Engineer: The target is the ascorbate-specific PTS system EIIA component from Helcococcus: MDITKIIKKENISIIDKKLNWKEAIRLAASPLVEQGYVEKRYPEEIIKNTLEFGPYYILVEDVAFLHVRPEQGVISDQIGILLNKIPVSFSKGDKSKDVKLFITFAAECSENHLEIMQLLAEILGDEDKIKSLLDSVDENEIYNLITNF

The starting design is an antibody Fv: VH: EVQLQESGPSLVKPSQTLSLTCSVTGDSDSDKALSWIRKFPGNKLEYMGYITSDGSTEYHPSLKSRISITRDTSKNQHYLQLSSVTTEDTATYYCANLPDGYWGEGTLVTVSA VL: DIVLTQSPATLSVTPGDSVSLSCRASQSIFRALHWYQQKSHESPRLLIKYAKTLESGIPSRFSGSGSGTDFTLSINSVETEDFGMYFCQQSLNPKFTFGGGTKLEIK

Co-folded model of the target and the binder:
């Protein structure tokens, strides 16, 4: 799968805002909702999963991989990225669940879901790249780091 | 803080339905999904399935035709039913809140004629 | 589904030895790997969450490492209380499956 076909510069944002985790999920998913890659219920399905299972999608320090199953509101494959310079707390008293980088991905089917996860694992398996992403001040820099692996 | 306690019969005959209850204290009924796990005599763990606060379930594929997980929010109880049991279903059964790492004490169920 | 393969199945050691237990995932699970200890007649006890984070109250002789597909639980200077079963569990997706376990026993 070619990542450049499922990520757009317009769906990458850098902010510096104090948000609770529900607000952060909604904001991280909003470009995909507005552009029609996912249904309006998509961020609420992520919130529901978080309430049920905890923030299991915090798979790399400071990084959340927001997603749901394709049948829970996905229309077409897409990735959105939100970097918040102020960490978002997902569990009071547990800083290991603070998140700055939100990678929201929508997959049309289970096969694409697995492919996107494996691609992200290859890209984000580099600790230096993660540090560069977290330190970014320019959305173009984020795009280049993700697409030039 | 969450406390989990399994209860039910310790002996079940083959072909019958195994029925267990998990009582939850110190937890909100709308909080998190509850899972059932069993440990066989050889010390192997098997994830059986979960139920969410709104009643949605997911089951291990090998058990899907025989398993039912339900809940009663007014009693803070969750139920496991496993039908058509055989001696291979002999195990210690646990309920658990896996995201937070809380487990019940477990209950040994022996399936024997 | 995600399969977790633990090795060795049994590890026989003398107290004071240092040991490493392996867990391998069938696909990348990033750091979403947790380690449990279960002694005879006890419920499983969470030792390490997210590959390397030691749970509160767990002795510092326990440590975890790895990410992606290959994970290790290490015990520096095994004590007599450490004998029992060790298993890994993944949390990449809500069907949180377990490895087959490693039995740590006295030699």
């Amino acid at each position: 799968m070619d990542i450049t076909k499922i990520i757009k510069k317009e769906n990458i944002s850098i902010i510096d805002k104090k948000l609770n985790w529900k607000e952060a999920i909604r904001l991280a998913a909003s470009p995909l909702v507005e552009q029609g890659y996912v249904e309006k219920r998509y961020p609420e399905e992520i919130i529901k999963n978080t309430l049920e299972f905890g923030p299991y999608y915090i798979l790399v320090e400071d990084v959340a991989f927001l997603h749901v199953r394709p049948e829970q509101g996905v229309i077409s494959d897409q990735i959105g990225i939100l970097l918040n310079k102020i960490p978002v707390s997902f569990s009071k008293g547990d800083k290991s669940k603070d998140v700055k980088l939100f990678i929201t991905f929508a997959a049309e089917c289970s096969e694409n879901h697995l492919e996107i996860m494996q691609l992200l694992a290859e890209i984000l398996g580099d600790e230096d790249k993660i540090k560069s992403l977290l330190d970014s001040v320019d959305e173009n820099e984020i795009y280049n780091l993700i697409t030039n692996f | 803080e969450v406390q989990l306690q399994e209860s039910g019969p310790s002996l079940v005959k083959p072909s019958q339905t195994l029925s267990l209850t998990c009582s939850v204290t110190g937890d909100s009924d709308s909080d998190k999904a509850l899972s059932w796990i069993r440990k066989f005599p050889g010390n192997k763990l098997e994830y059986m399935g979960y139920i969410t606060s709104d009643g949605s379930t997911e089951y291990h594929p090998s058990l899907k035709s025989r398993i039912s997980i339900t809940r009663d929010t007014s009693k803070n109880q969750h139920y496991l039913q496993l039908s058509s049991v055989t001696t291979e279903d002999t195990a210690t059964y646990y309920c658990a809140n896996l995201p937070d790492g809380y487990w019940g004490e477990g209950t040994l169920v022996t399936v024997s004629a | 589904d995600i399969v977790l393969t633990q090795s060795p199945a049994t590890l026989s050691v003398t107290p004071g030895d240092s040991v490493s237990l392996s867990c391998r995932a069938s696909q990348s699970i990033f750091r979403a790997l947790h380690w449990y200890q279960q002694k005879s007649h006890e419920s499983p006890r969470l030792l390490i969450k997210y590959a390397k984070t030691l749970e509160s109250g767990i002795p510092s002789r326990f440590s975890g490492s790895g990410s992606g597909t290959d994970f290790t639980l290490s015990i520096n200077s095994v004590e007599t209380e450490d004998f029992g079963m060790y298993f890994c569990q993944q949390s990449l997706n809500p069907k949180f499956t377990f490895g087959g376990g490693t039995k740590l026993e006295i030699k």

How does it sit?

Analyst: With each chain numbered sequentially, the heavy-chain loops gather around target K48, E52 and F53 on one helix. The light chain covers a hydrophobic patch that includes target L59, V60, F65 and M117. All structures and outcomes here come from computation, not experiment.

Engineer: The first trial is heavy-chain S53→G + light-chain S28→P + light-chain L92→D. S53 hydrogen-bonds to target E52, S28 grazes target Q118 and A121, and L92 rests on target L59 and M117. Is binding gained or reduced?

Analyst: Greatly reduced, in the prediction, and no reliable pose emerges. A carboxylate beside hydrophobic residues could be costly, but the three effects cannot be separated.

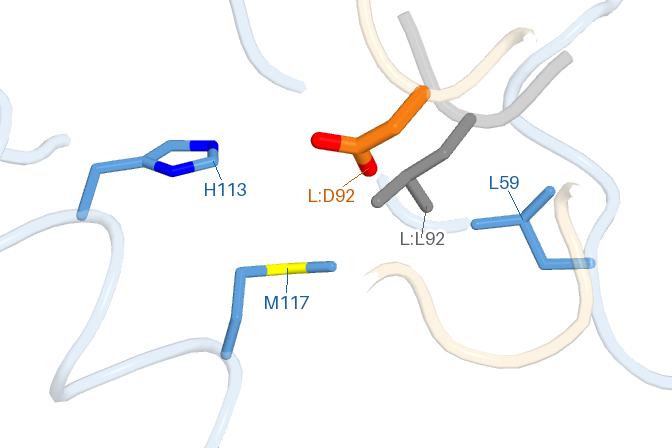
Light-chain L92→D near target L59, H113 and M117, with the old side chain gray, the new one orange and target residues blue. Only one of the repeated predictions is pictured each time, with dashes for its possible hydrogen bonds; the discussion ignores those that don't recur across predictions.

Engineer: Assess heavy-chain K32→R + light-chain A32→K + light-chain N93→Y. The lysine lies against target E52, while the alanine and asparagine brush target L59 and H67, respectively.

Analyst: Likely to lose much of its affinity. The variant cannot be placed confidently, so crowding by three larger side chains is only a guess.

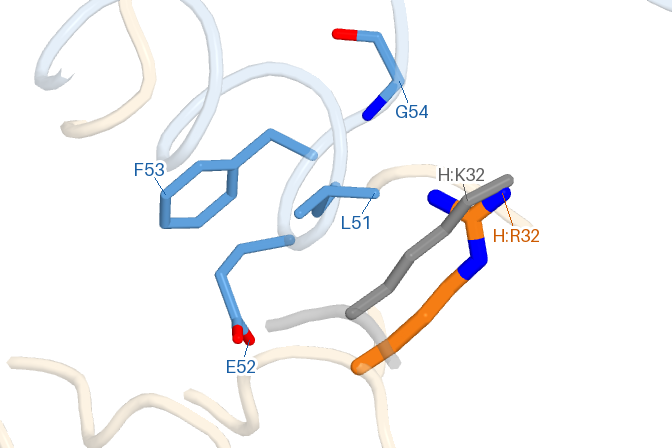
Heavy-chain K32→R beside target L51, E52, F53 and G54.

Engineer: In heavy-chain S53→D + heavy-chain D54→E + light-chain F30→K, the old residues hydrogen-bond to target E52, pair with target K48 and cover the hydrophobic patch, respectively. Does the binder become less sticky?

Analyst: Yes, it is predicted to be far less sticky, with no dependable pose. Acid beside target E52 and lysine in the patch are both plausible causes.

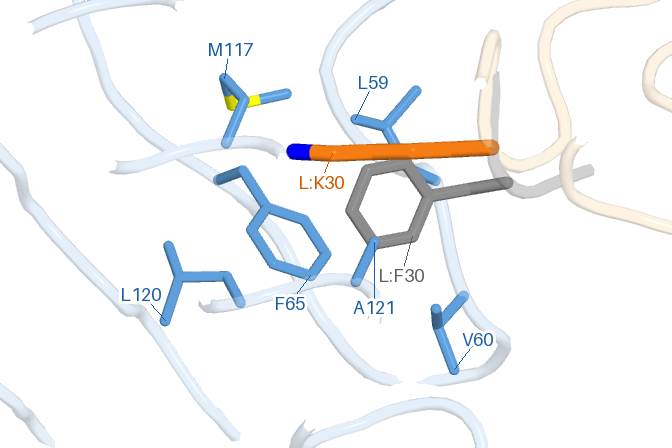
Light-chain F30→K laid onto the earlier pose, with target L59, V60, F65 and M117.

Engineer: Light-chain R31 touches target L59 and V60 and hydrogen-bonds to the target backbone at I58, L59 and S96. Is binding gained or reduced with R31→F?

Analyst: Predicted binding is reduced. Phenylalanine keeps the packing but loses the hydrogen bonds, and light-chain F30 slips off target V60. Either loss may contribute.

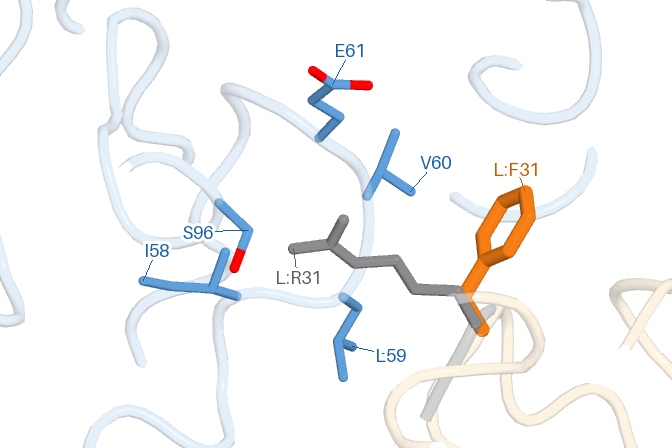
Light-chain R31→F with target I58, L59, V60 and S96.

Engineer: Assess light-chain F30→N alone. The ring contacts target L59, V60, F65, M117, L120 and A121.

Analyst: A large affinity loss is likely. Asparagine reaches only target L59 and A121, and light-chain Y50 replaces light-chain L92 against that leucine. A small polar side chain probably covers this greasy surface poorly.

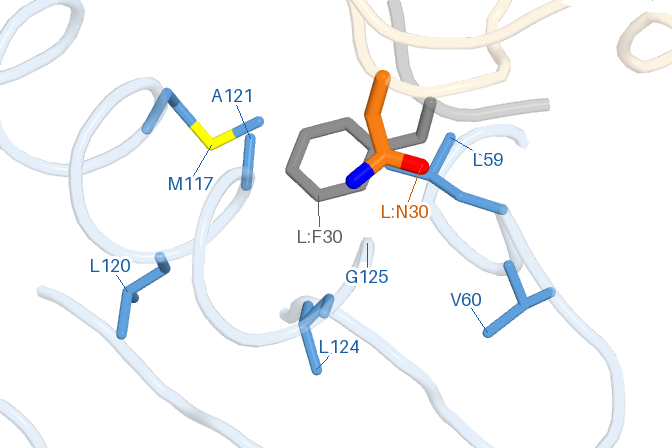
Light-chain F30→N with target L59, V60, M117, L120 and A121.

Engineer: Heavy-chain T52 leans on target E52. Does T52→I make the binder less sticky?

Analyst: No, it is modelled as about equally sticky. Isoleucine adds contact with target F53 to no clear benefit, so the starting design remains the running best.

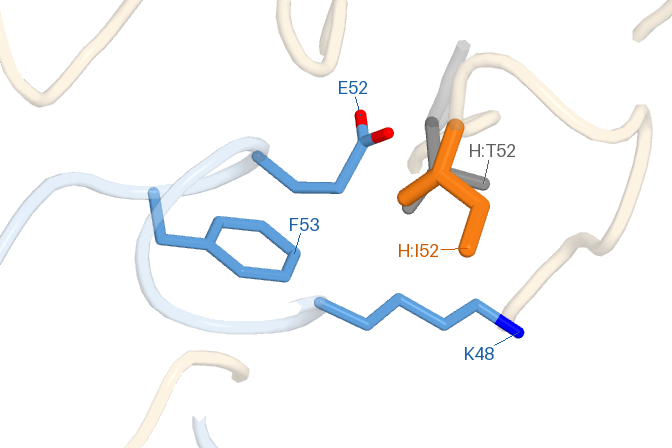
Heavy-chain T52→I near target K48, E52 and F53.

Engineer: Light-chain P94, in CDR-L3, sits against target F53 and Y56. Is binding gained or reduced with P94→L?

Analyst: Gained, by prediction, and the substitution joins the running best. Leucine keeps both contacts and reaches target N49, while light-chain F96 now meets target F53. The longer aliphatic side chain probably fills the space beside those rings better.

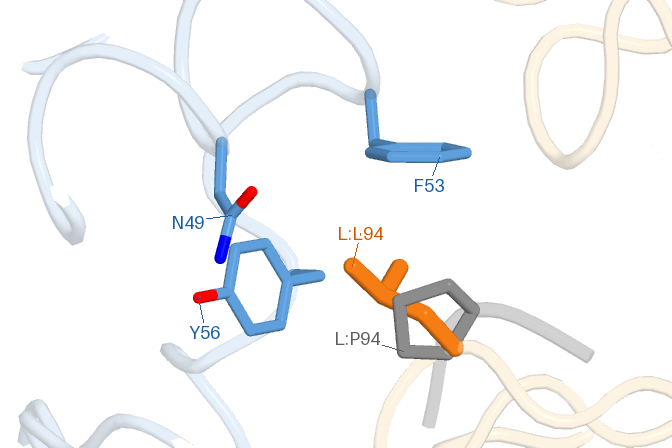
Light-chain P94→L with target N49, F53 and Y56.

Engineer: Assess heavy-chain K32→Y + light-chain N93→L + light-chain L94→Y. In the running best, K32 skims target L51 through G54, N93 hydrogen-bonds to target H67 and touches target H113, and L94 sits as just described.

Analyst: Likely to lose affinity heavily. Heavy-chain Y32 hardly engages, and light-chain L93 touches both histidines without the hydrogen bond. Light-chain Y94 adds bonds to target N49 and Q72, but light-chain F96 leaves target F53, and light-chain K95 nears the similarly charged target R69. These costs may outweigh the new bonds.

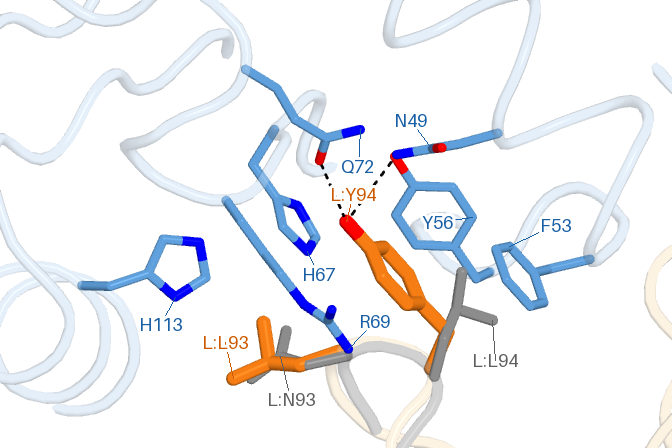
Light-chain L94→Y + N93→L with target N49, F53, H67, R69, Q72 and H113.

Engineer: Light-chain R31 now just rests against target L59 and V60. Is the binder less sticky with R31→H?

Analyst: Yes, less sticky, as computed. Histidine keeps target L59 and bonds to the backbone of target I58, but loses target V60. Both rings tried here fall short, suggesting that arginine's flexible reach matters.

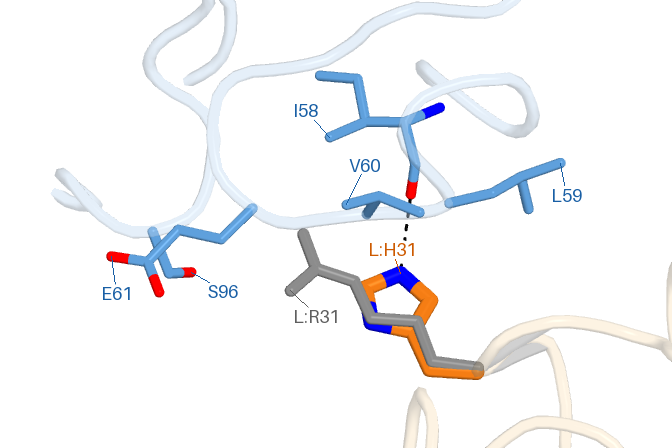
Light-chain R31→H with target I58, L59, V60 and E61.

Engineer: Is binding gained or reduced with heavy-chain Y50→R + heavy-chain P99→D + light-chain Y50→G? Both heavy-chain residues press on target F53, and the light-chain tyrosine grazes target P55, Y56 and K97.

Analyst: Predicted binding is sharply reduced, with no trustworthy pose. Surrounding target F53 with charges may spoil its packing, though no substitution is tested alone.

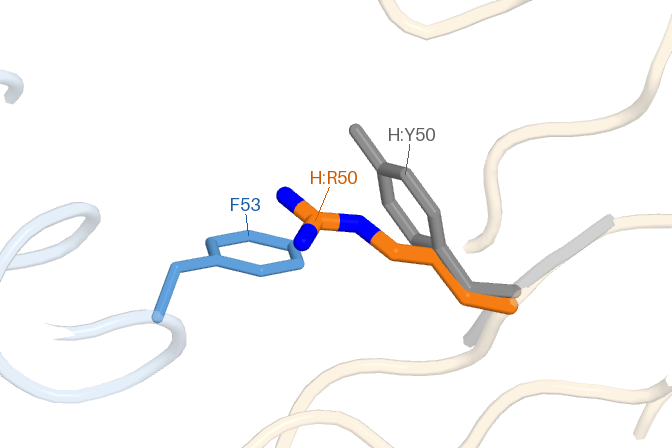
Heavy-chain Y50→R laid onto the earlier pose, beside target F53.

Engineer: Assess light-chain E55→Q, at a CDR-L2 position with no lasting target contact.

Analyst: Affinity probably holds. Glutamine also stays clear of the target. Heavy-chain E58 meets target R69 and light-chain S28 bonds to target Q118, but the running best is unchanged.

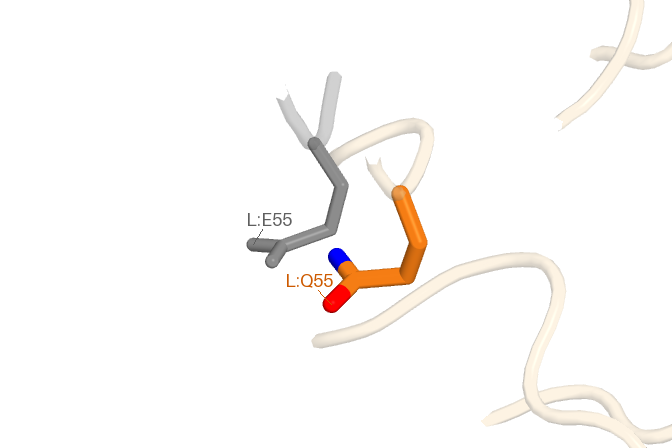
Light-chain E55→Q, with no target residue close enough to draw.

Engineer: Heavy-chain D54 forms a salt bridge with target K48. Does D54→W leave the binder less sticky?

Analyst: No, about equally sticky in the model. Tryptophan lies against target K48 and E52, perhaps trading charge pairing for comparable packing. It is not kept.

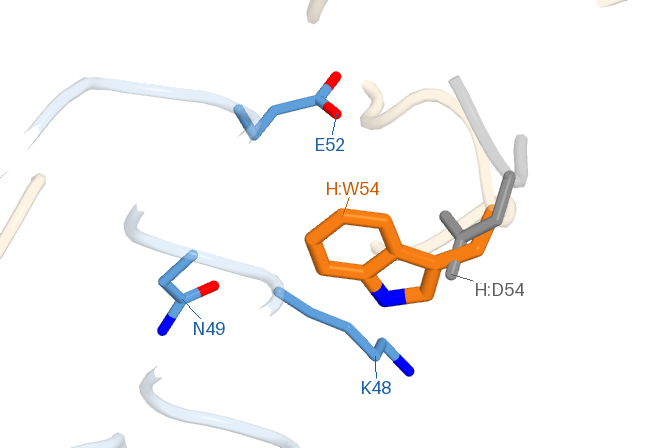
Heavy-chain D54→W with target K48, N49 and E52.

Engineer: Is binding gained or reduced with light-chain F30→L + N93→F + L94→M? F30 covers the hydrophobic patch, N93 bonds to target H67, and L94 touches target N49, F53 and Y56.

Analyst: Neither; predicted binding is about unchanged, and the running best stays. Leucine covers most of the patch, methionine keeps its predecessor's contacts, and phenylalanine trades the bond for packing against target H67, F105, H113, L114 and M117. Gains and losses could be cancelling.

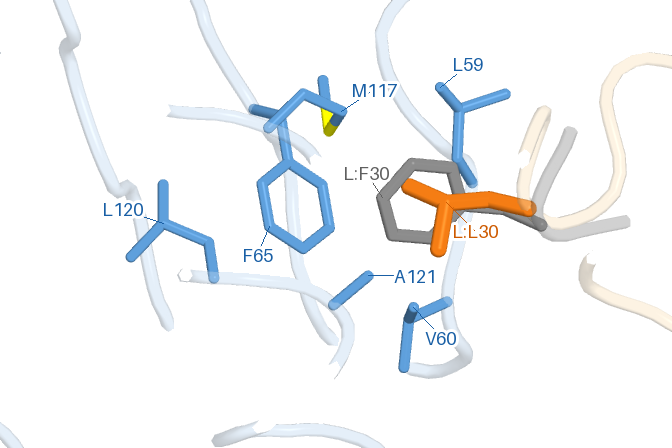
Light-chain F30→L with target L59, F65, M117, L120 and A121.

Engineer: Assess heavy-chain S53→R + light-chain Q27→I + light-chain N93→Q. S53 bonds to target E52 through backbone and side chain, Q27 brushes target L114, and N93 engages target H67 and H113.

Analyst: Likely to gain affinity, and all three enter the running best. Heavy-chain R53 keeps only the backbone bond. Light-chain I27 contacts target L114 and Q118, while light-chain Q93 hydrogen-bonds to target S110 and H113. Light-chain I2 and Q93 also meet target L114. Fuller coverage of that helix may explain the gain, but no single substitution can be credited.

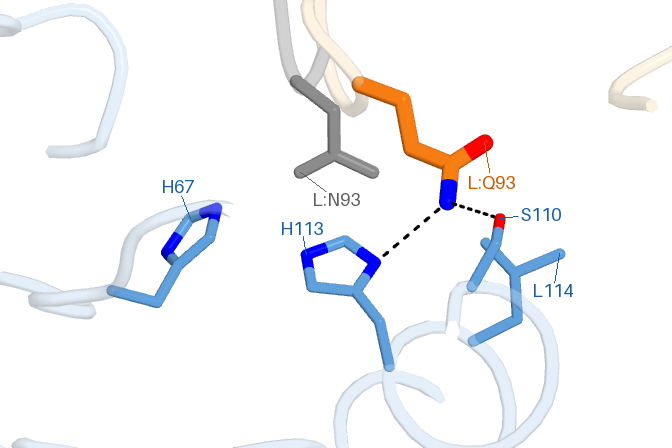
Light-chain N93→Q with target H67, S110, H113 and L114.

Engineer: Light-chain L92 now only skims target L59, H67, H113, L114 and M117. Is the binder less sticky with L92→Y?

Analyst: Yes, it is expected to be far less sticky. Tyrosine packs against target L59 and M117 and bonds to the latter's backbone. However, light-chain I27, S28 and F30 lose contacts with target L114, Q118 and M117, respectively, so the bulky ring probably displaces its neighbours.

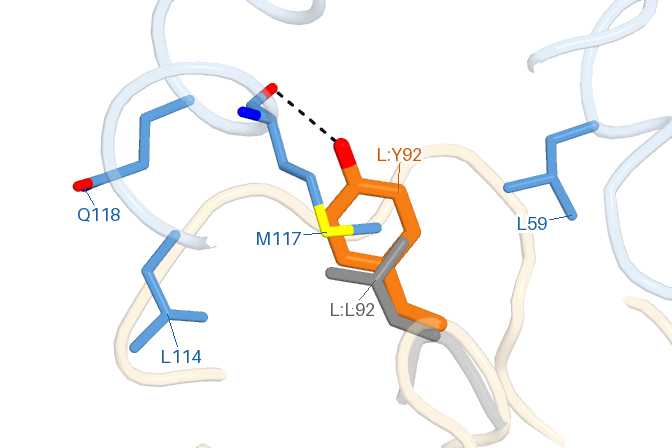
Light-chain L92→Y with target L59, L114, M117 and Q118.

Engineer: Is binding gained or reduced with light-chain I27→A + F30→Y + L92→V? I27 lies on target L114 and Q118, F30 covers the patch, and L92 makes only glancing contacts.

Analyst: Reduced, by prediction. Alanine scarcely reaches target Q118, and valine remains loosely engaged. Tyrosine keeps the ring's packing and bonds to the target backbone at M117 and A121. Lost coverage of target L114 may matter, as may a lost backbone bond between heavy-chain A33 and target E52.

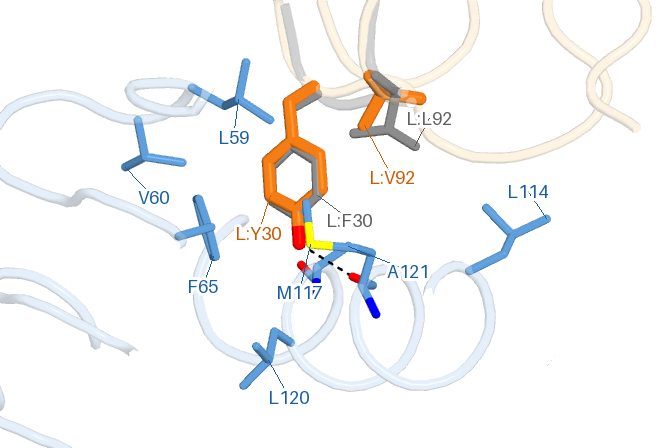
Light-chain F30→Y + L92→V with target L59, F65, L114, M117 and A121.

Engineer: Which design is best overall?

Analyst: The one carrying heavy-chain S53→R and light-chain Q27→I + N93→Q + P94→L, predicted to bind far better than the start, with a confidently modelled interface: VH: EVQLQESGPSLVKPSQTLSLTCSVTGDSDSDKALSWIRKFPGNKLEYMGYITRDGSTEYHPSLKSRISITRDTSKNQHYLQLSSVTTEDTATYYCANLPDGYWGEGTLVTVSA VL: DIVLTQSPATLSVTPGDSVSLSCRASISIFRALHWYQQKSHESPRLLIKYAKTLESGIPSRFSGSGSGTDFTLSINSVETEDFGMYFCQQSLQLKFTFGGGTKLEIK

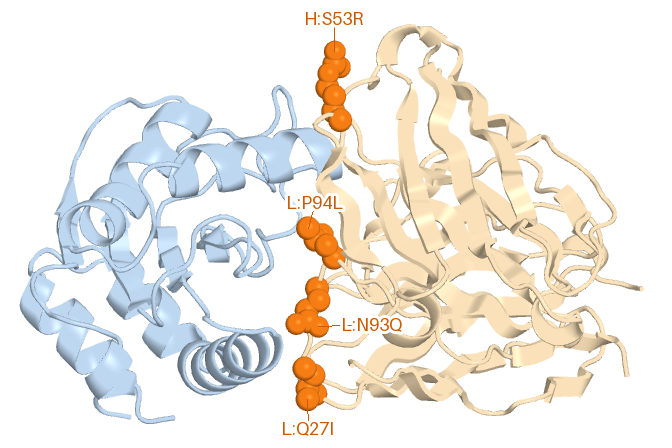
The final complex, with the target pale blue, the binder pale orange and side chains that differ from the start as orange spheres.

Engineer: What does this target want from a binder?

Analyst: The predictions favor a sizeable hydrophobic residue at light-chain 30 over target L59, F65 and M117, arginine at light-chain 31, and leucine at light-chain 94 against target F53 and Y56. They also favor light-chain I27 and Q93 around target L114, though only tested alongside heavy-chain R53.

In the best model, heavy-chain Y50 and P99 flank target F53, while the backbones of heavy-chain A33 and R53 hydrogen-bond to target E52. Heavy-chain 52 and 54 tolerate the hydrophobic replacements tried. The predictions argue against a small polar residue at light-chain 30, rings at light-chain 31 or 92 and, less certainly, new charges against the hydrophobic patch or target F53.